The site on the endoribonuclease YoeB posed a mixed chemical problem. Two helices and a strand presented aromatic and aliphatic side chains to be buried, but among them lay exposed backbone groups and lysines, which are costly to take out of water unless they find a polar partner.

The target sequence: MPKKKILFYSSGFEDYTYWQTNDKTVLKKINKLIKSIMIDGANEGIGKPEKLLGNYTGCYSRRITHEHRLVYKIEDDSICILQCRFHYKR

The starting nanobody: EVQLLESGGGEVQPGGSLRLSCAASGFTVGSNMMSWYRQAPGKQREWVSVIFANGITYYAESVKGRFTISRDNAKNTLYLQMSSLRAEDTAVYYCVRWEFIFTDDDFYPVLYWGQGTLVTVKP

Computed backbone of the complex, before any changes:
Amino acid sequence: MPKKKILFYSSGFEDYTYWQTNDKTVLKKINKLIKSIMIDGANEGIGKPEKLLGNYTGCYSRRITHEHRLVYKIEDDSICILQCRFHYKR
Amino acid sequence: EVQLLESGGGEVQPGGSLRLSCAASGFTVGSNMMSWYRQAPGKQREWVSVIFANGITYYAESVKGRFTISRDNAKNTLYLQMSSLRAEDTAVYYCVRWEFIFTDDDFYPVLYWGQGTLVTVKP
Repeated sequence: MPKKKILFYSSGFEDYTYWQTNDKTVLKKINKLIKSIMIDGANEGIGKPEKLLGNYTGCYSRRITHEHRLVYKIEDDSICILQCRFHYKR
Repeated sequence: EVQLLESGGGEVQPGGSLRLSCAASGFTVGSNMMSWYRQAPGKQREWVSVIFANGITYYAESVKGRFTISRDNAKNTLYLQMSSLRAEDTAVYYCVRWEFIFTDDDFYPVLYWGQGTLVTVKP
């Protein structure tokens, strides 16, 4: 199976680097979710994947913790991380 | 073996410009997520800019509009063009390669760091 590349929007990259510095347990959870996206696809696997609507059409979310969501989309051969801190706003 | 060698640092007056270079070996710059980080005295390392394999770039707010990340895939070299330099930009600047490891058991990034090049903006 071809391995997808990882891309970030600016906010997703800022969030990811925040966790690298501030809470590696949260970072490990985010990494497990990304692995699940690669293996299971956008809408199946761990973290209660949810297809998003409205301003986030084409995106998905997975639960990191009660307070934090991973928001992402799949494009061609890439997983694009939009954010991974806090809850997204509809 | 992955090697990253930064150059181009030095002393500069406020408002001046410098271009940092990072010569890479052991991997292809154009196929990798690459970034610049910096560390000022007494502070944590902070990211400055990132370029993804597809060419998209982002910048930390503190440098947006003043710094430009770029690459030359034929020379396997990453660049940081710095302009309108300020005293707050004084730091050791590091070239960083991100390699994402994907195994049956795990997924995580490994960051490879250069030795750094010092940029000093004189008062």

Numbering runs sequentially along each chain and follows no antibody scheme. Every structure and change in binding described here was computed, and none was measured.

In the starting model, the binder's M33, W47, V50, F52 and Y58 gathered around the target's F8, F13 and their neighbours. From CDR3, W98 lay against YoeB's F13, Y16, T17 and Q20, while F100, F102 and F107 covered the stretch from its strand to its K35 helix. Each variant was made from the best design so far, the baseline.

## Variant 1: CDR2 and CDR3 together

With Y58->G/F100->M/D106->Y/F107->V in the binder, predicted affinity fell steeply, and no reliable complex emerged. Y58 had hydrogen-bonded to the backbone of YoeB's F8, both phenylalanines had touched its I6, and D106 had only grazed its K35. Removing so much aromatic surface probably hurt, although no single mutation could be blamed.

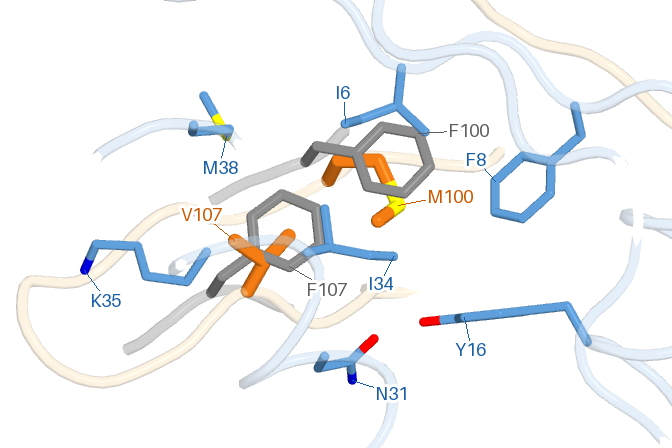
F107->V and F100->M, with old side chains in gray and new ones in orange, beside target residues including I6, F8 and I34 in blue. Dashes in these pictures mark polar contacts in a single prediction; the discussion ignores those that don't recur across predictions.

## Variant 2: positions 98 and 107

W98->F/F107->L amounted to a major downgrade in predicted binding. W98 had spanned one target helix, while F107 had met the other at N31, I34, K35 and M38. Both replacements were smaller hydrophobes and might have filled less space, but the variant could not be placed with confidence, and their effects could not be separated.

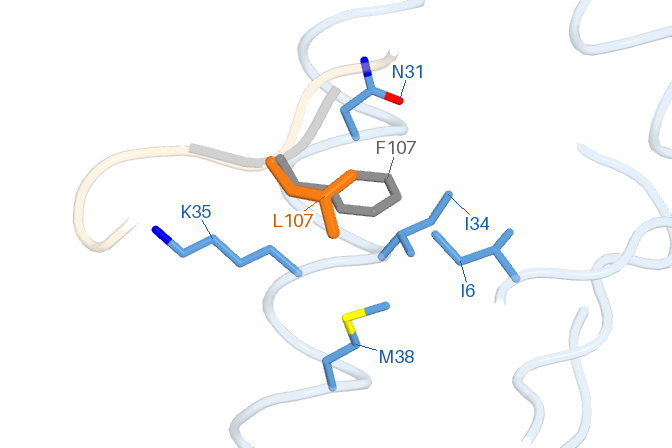
F107->L among the target's I6, N31, I34, K35 and M38.

## Variant 3: leucine at 54

In the model, N54->L looked like a worse binder than the baseline. This CDR2 asparagine had just brushed YoeB's L7, and the leucine found no consistent contact at all. It probably added greasy surface without burying any.

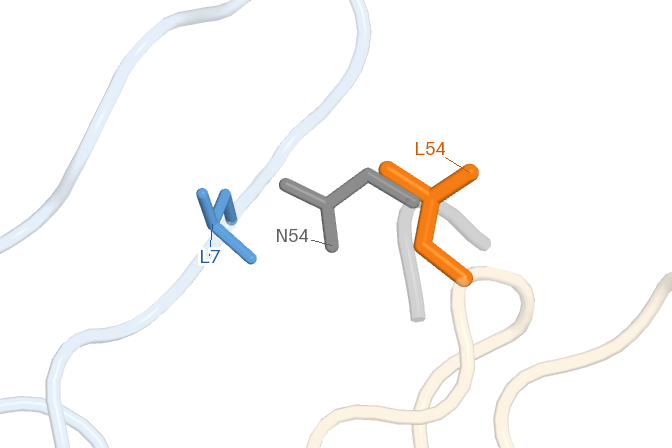
N54->L near the target's L7.

## Variant 4: positions 98 and 104

With W98->V/D104->N applied, computed binding was greatly reduced, and the binder's placement became uncertain. D104 had bonded to YoeB's K35 through its backbone, which asparagine could in principle also do. Valine could hardly match the reach of tryptophan along the helix, making it the likelier culprit, though the lost charge may have contributed.

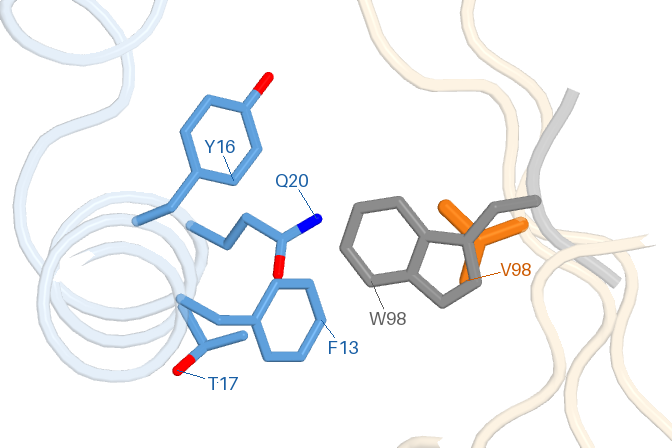
W98->V against the target's F13, Y16, T17 and Q20.

## Variant 5: positions 33 and 98

M33->Y/W98->L was predicted to reduce affinity sharply relative to the baseline. M33, in CDR1, and W98 had both leaned on YoeB's F13. Enlarging one and shrinking the other may have spoiled the fit around that ring, but there was no trustworthy structure to check.

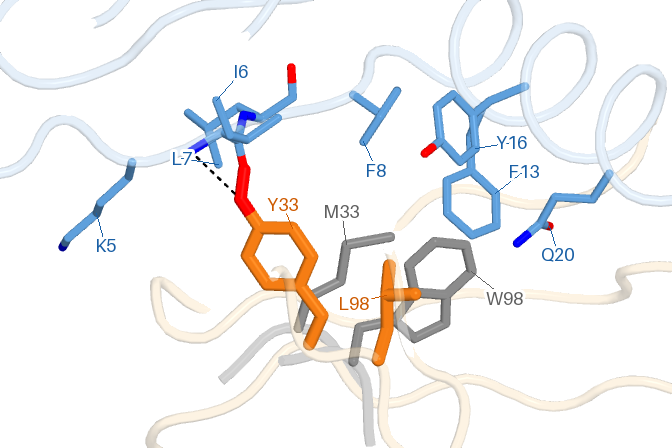
W98->L and M33->Y with target residues including F8, F13 and Y16.

## Variant 6: serine at 54

According to the prediction, N54->S bound worse than the baseline. Serine skimmed YoeB's L7 much as asparagine had. In the framework, Y37 even gained a hydrogen bond to the target's Q20, and W47 gained packing against its T17, so the contacts did not explain the decline.

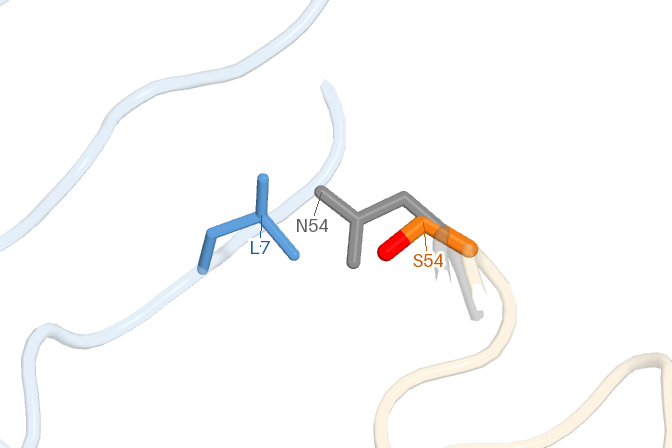
N54->S beside the target's L7.

## Variant 7: phenylalanine at 33

When M33->F went into the binder, expected affinity dropped. Methionine had touched YoeB's F8 and F13, whereas phenylalanine kept only F8, and the binder's Y58 lost its hydrogen bond to the strand. A rigid ring here may have nudged the neighbouring CDR2 out of position.

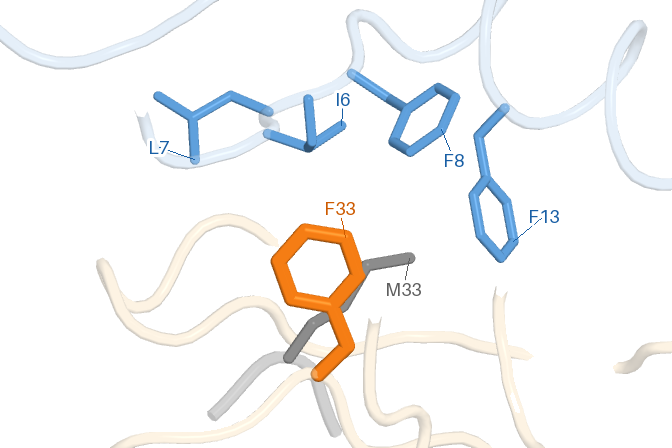
M33->F facing the target's I6, L7, F8 and F13.

## Variant 8: position 50 and CDR3

V50->I/T103->Y/D104->Q/F107->Y was a severe downgrade to modelled binding and left no dependable pose. V50 had rested on YoeB's F13, and the other three residues had sat around its K35. Every replacement was larger, so crowding was plausible, as was a cost for bringing a hydroxyl into the largely nonpolar seat of F107.

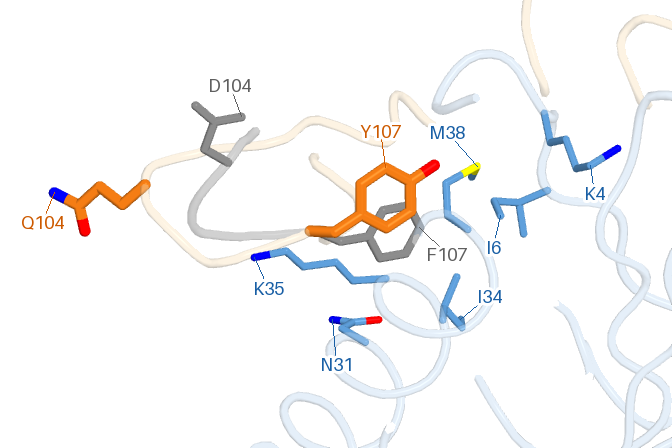
F107->Y and D104->Q near target residues including I6, I34 and K35.

## Variant 9: positions 52 and 53

The F52->W/A53->R variant looked far weaker than the baseline in the prediction, with no convincing bound arrangement. F52 had lain against YoeB's L7 and F8, while A53 had made no lasting contact. The strand may have left too little room for the added bulk, and arginine may have been unwelcome near the target's K5.

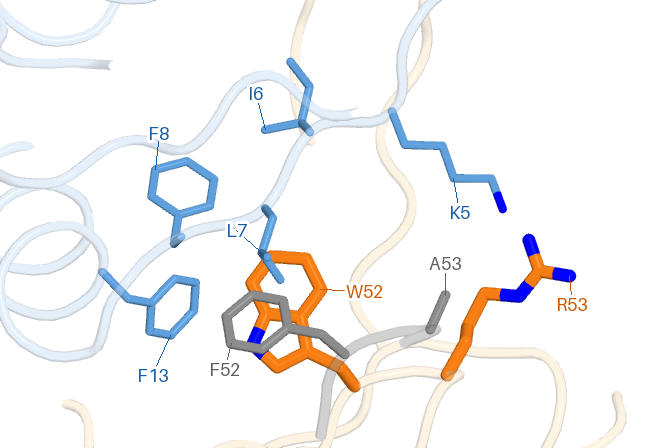
F52->W and A53->R alongside target residues including K5, L7 and F8.

## Variant 10: the end of CDR3

With P109->R/L111->D applied, predicted binding was much reduced, and the model could not settle on a complex. P109 had sat against YoeB's Y16, and L111 at the fringe of its Q20. Charged replacements probably suited that packing poorly, and losing the proline may also have loosened the loop.

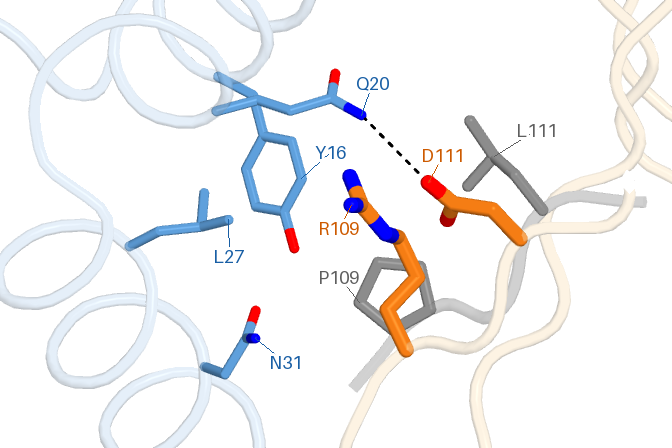
P109->R and L111->D with the target's Y16, Q20, L27 and N31.

## Variant 11: the CDR3 hydrophobes

Compared with the baseline, F100->R/F102->T/F107->Y/L111->I was predicted to lower affinity drastically. Between them, the phenylalanines had covered YoeB's I6, F8, I34, M38 and I39. Making all three more polar plausibly left that surface poorly matched, though the new geometry was too uncertain to read.

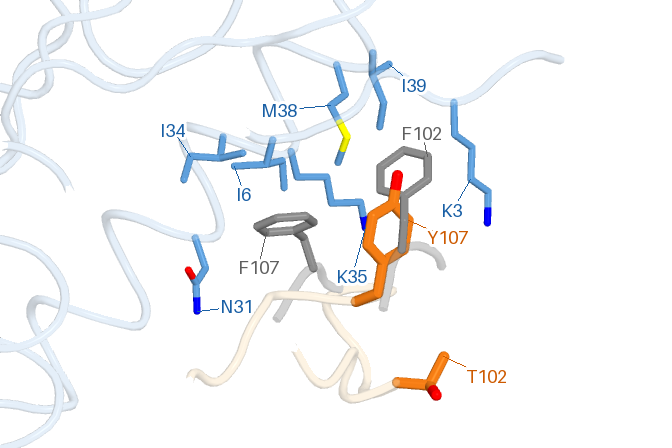
F107->Y and F102->T by target residues including K3, I6, K35 and M38.

## Variant 12: asparagine at 52

According to the prediction, F52->N bound better, and it became the baseline. Asparagine kept the contact with YoeB's L7 and exchanged packing against F8 for a hydrogen bond to that residue's backbone. The binder's Y58 gave up its own bond there, while the backbone of T103 gained one to the target's K35. A small amide seemed to suit the strand's polar edge better than a ring did.

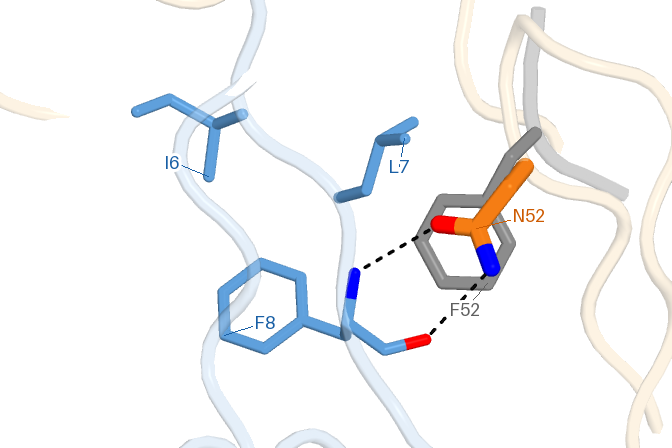
F52->N beside the target's I6, L7 and F8.

## Variant 13: positions 53 and 107

Putting A53->P/F107->L into the binder raised predicted affinity, and both mutations were carried forward. Alanine had scarcely reached YoeB's L7, whereas proline nestled against its K5 and L7. Leucine retained the target's I6, I34 and K35 but let go of N31.

CDR2 also engaged more widely: N54 hydrogen-bonded to YoeB's Y9, I56 packed against the same ring, and Y58 bonded to the target backbone at S10. Proline restricts backbone motion and may have steadied the loop, but this variant alone could not divide the credit.

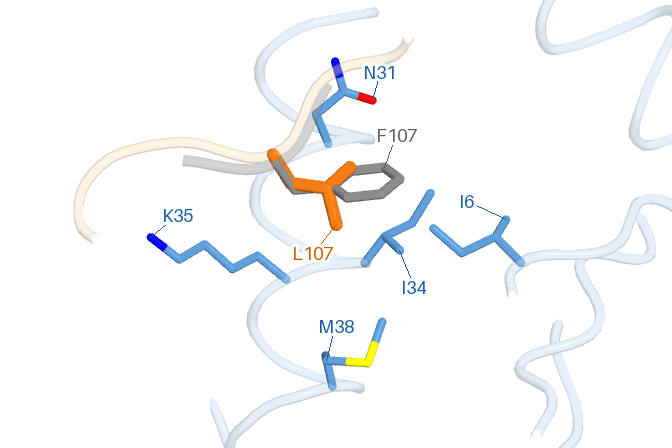
F107->L against the target's I6, N31, I34, K35 and M38.

## Variant 14: positions 104 and 111

D104->L/L111->Q came out as a large downgrade in computed binding. Residue 104 kept its backbone bond to YoeB's K35, and residue 111 still only grazed its Q20, so the contacts offered no explanation. Losing a negative charge near a lysine was one possibility, and disturbing the loop's own packing was another.

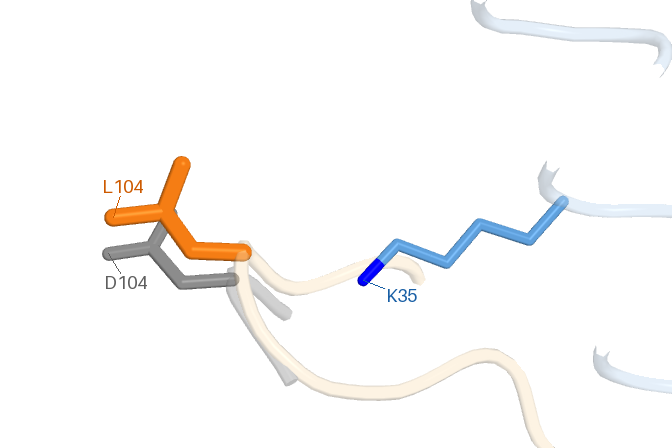
D104->L next to the target's K35.

## Variant 15: phenylalanine at 107

The L107->F reversion looked like a poorer binder than the baseline in the model. The ring regained YoeB's N31 while keeping I6, I34 and K35, so broader contact did not mean a better fit. This isolated a preference for leucine in this background, perhaps because it sat more easily between strand and helix. It also pointed toward W98->F as the trouble in variant 2.

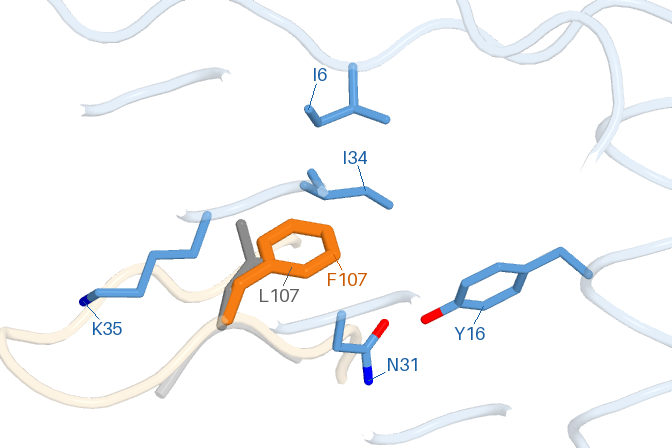
L107->F amid the target's I6, Y16, N31, I34 and K35.

## Variant 16: positions 52, 54, 98 and 103

With N52->F/N54->S/W98->I/T103->D applied, expected binding was heavily reduced, and no credible complex was found. N52, N54 and T103 had hydrogen-bonded to YoeB's F8, Y9 and K35, respectively, and W98 had covered the helix bearing its F13. The mutations at 52, 54 and 98 all had poor precedents, so several losses may have added up.

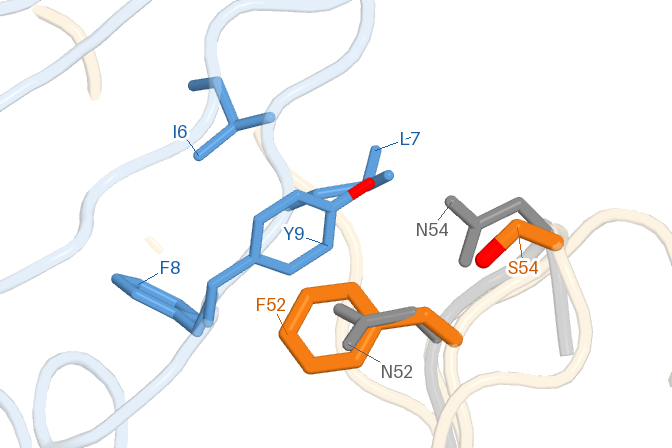
N52->F and N54->S, with the variant superimposed on the earlier design's pose, by the target's I6, L7, F8 and Y9.

## Variant 17: all three CDRs

M33->I/T57->A/Y58->L/F102->D was predicted to enhance affinity over the baseline, and the set was kept. Aspartate at 102 gave up YoeB's M38, stayed against its K3 and formed a salt bridge with its K35. L58 packed on the target's F8 and Y9, without tyrosine's bond to S10. I33 kept the target's F8 but lost L7 and F13, and position 57 had no stable contact before or after.

Elsewhere, W98 reached YoeB's F8, while N54 left its L7 and D104 lost the backbone bond to its K35. Charge pairing was an attractive explanation for the gain, but none of these mutations was tested alone.

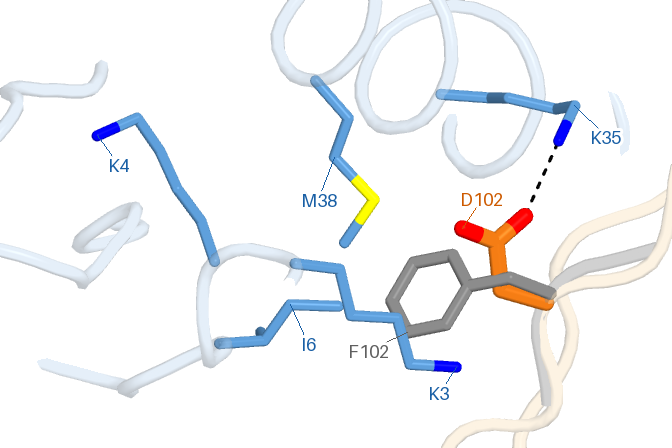
F102->D among the target's K3, K4, I6, K35 and M38.

## What the predictions favored

Variant 17 was the best design, with far better predicted binding than the start. It carried M33->I/F52->N/A53->P/T57->A/Y58->L/F102->D/F107->L.

Its sequence: EVQLLESGGGEVQPGGSLRLSCAASGFTVGSNIMSWYRQAPGKQREWVSVINPNGIALYAESVKGRFTISRDNAKNTLYLQMSSLRAEDTAVYYCVRWEFIDTDDDLYPVLYWGQGTLVTVKP

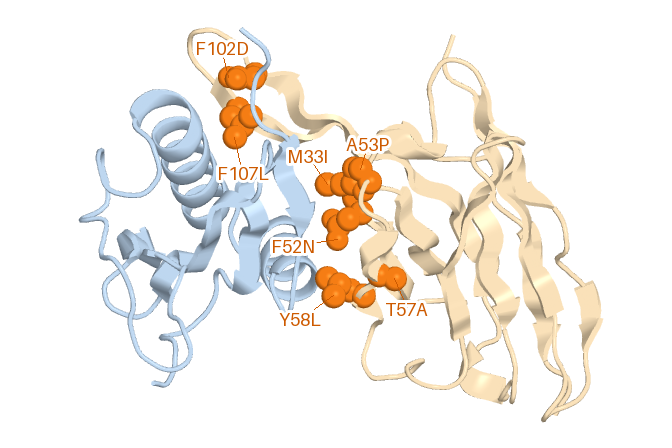
The whole final complex, with the target in pale blue, the binder in pale orange and side chains that differ from the start as orange spheres.

The predictions favored a hydrophobic core over YoeB's F8, F13 and Y16. In the confidently modelled final interface, the binder supplied it with aromatic W47, W98 and F100, supported by aliphatic I33, V50, L58 and P109. Along the target strand, the favored CDR2 combined proline at 53 with small amides, N52 bonding to the backbone of YoeB's F8 and N54 to its Y9. At the K35 helix, leucine was preferred to phenylalanine at binder position 107, and the best design met the lysine with an acid at 102 and the backbone of T103.

The clearest things to avoid in the binder were phenylalanine at 33 or 52 and leucine or serine at 54, each shown by a single mutation. Every variant that replaced W98, F100 or D104 also fared far worse, although always in the company of other mutations. Overall, the models favored keeping the central aromatics and surrounding them with compact side chains that matched the target's backbone and charge.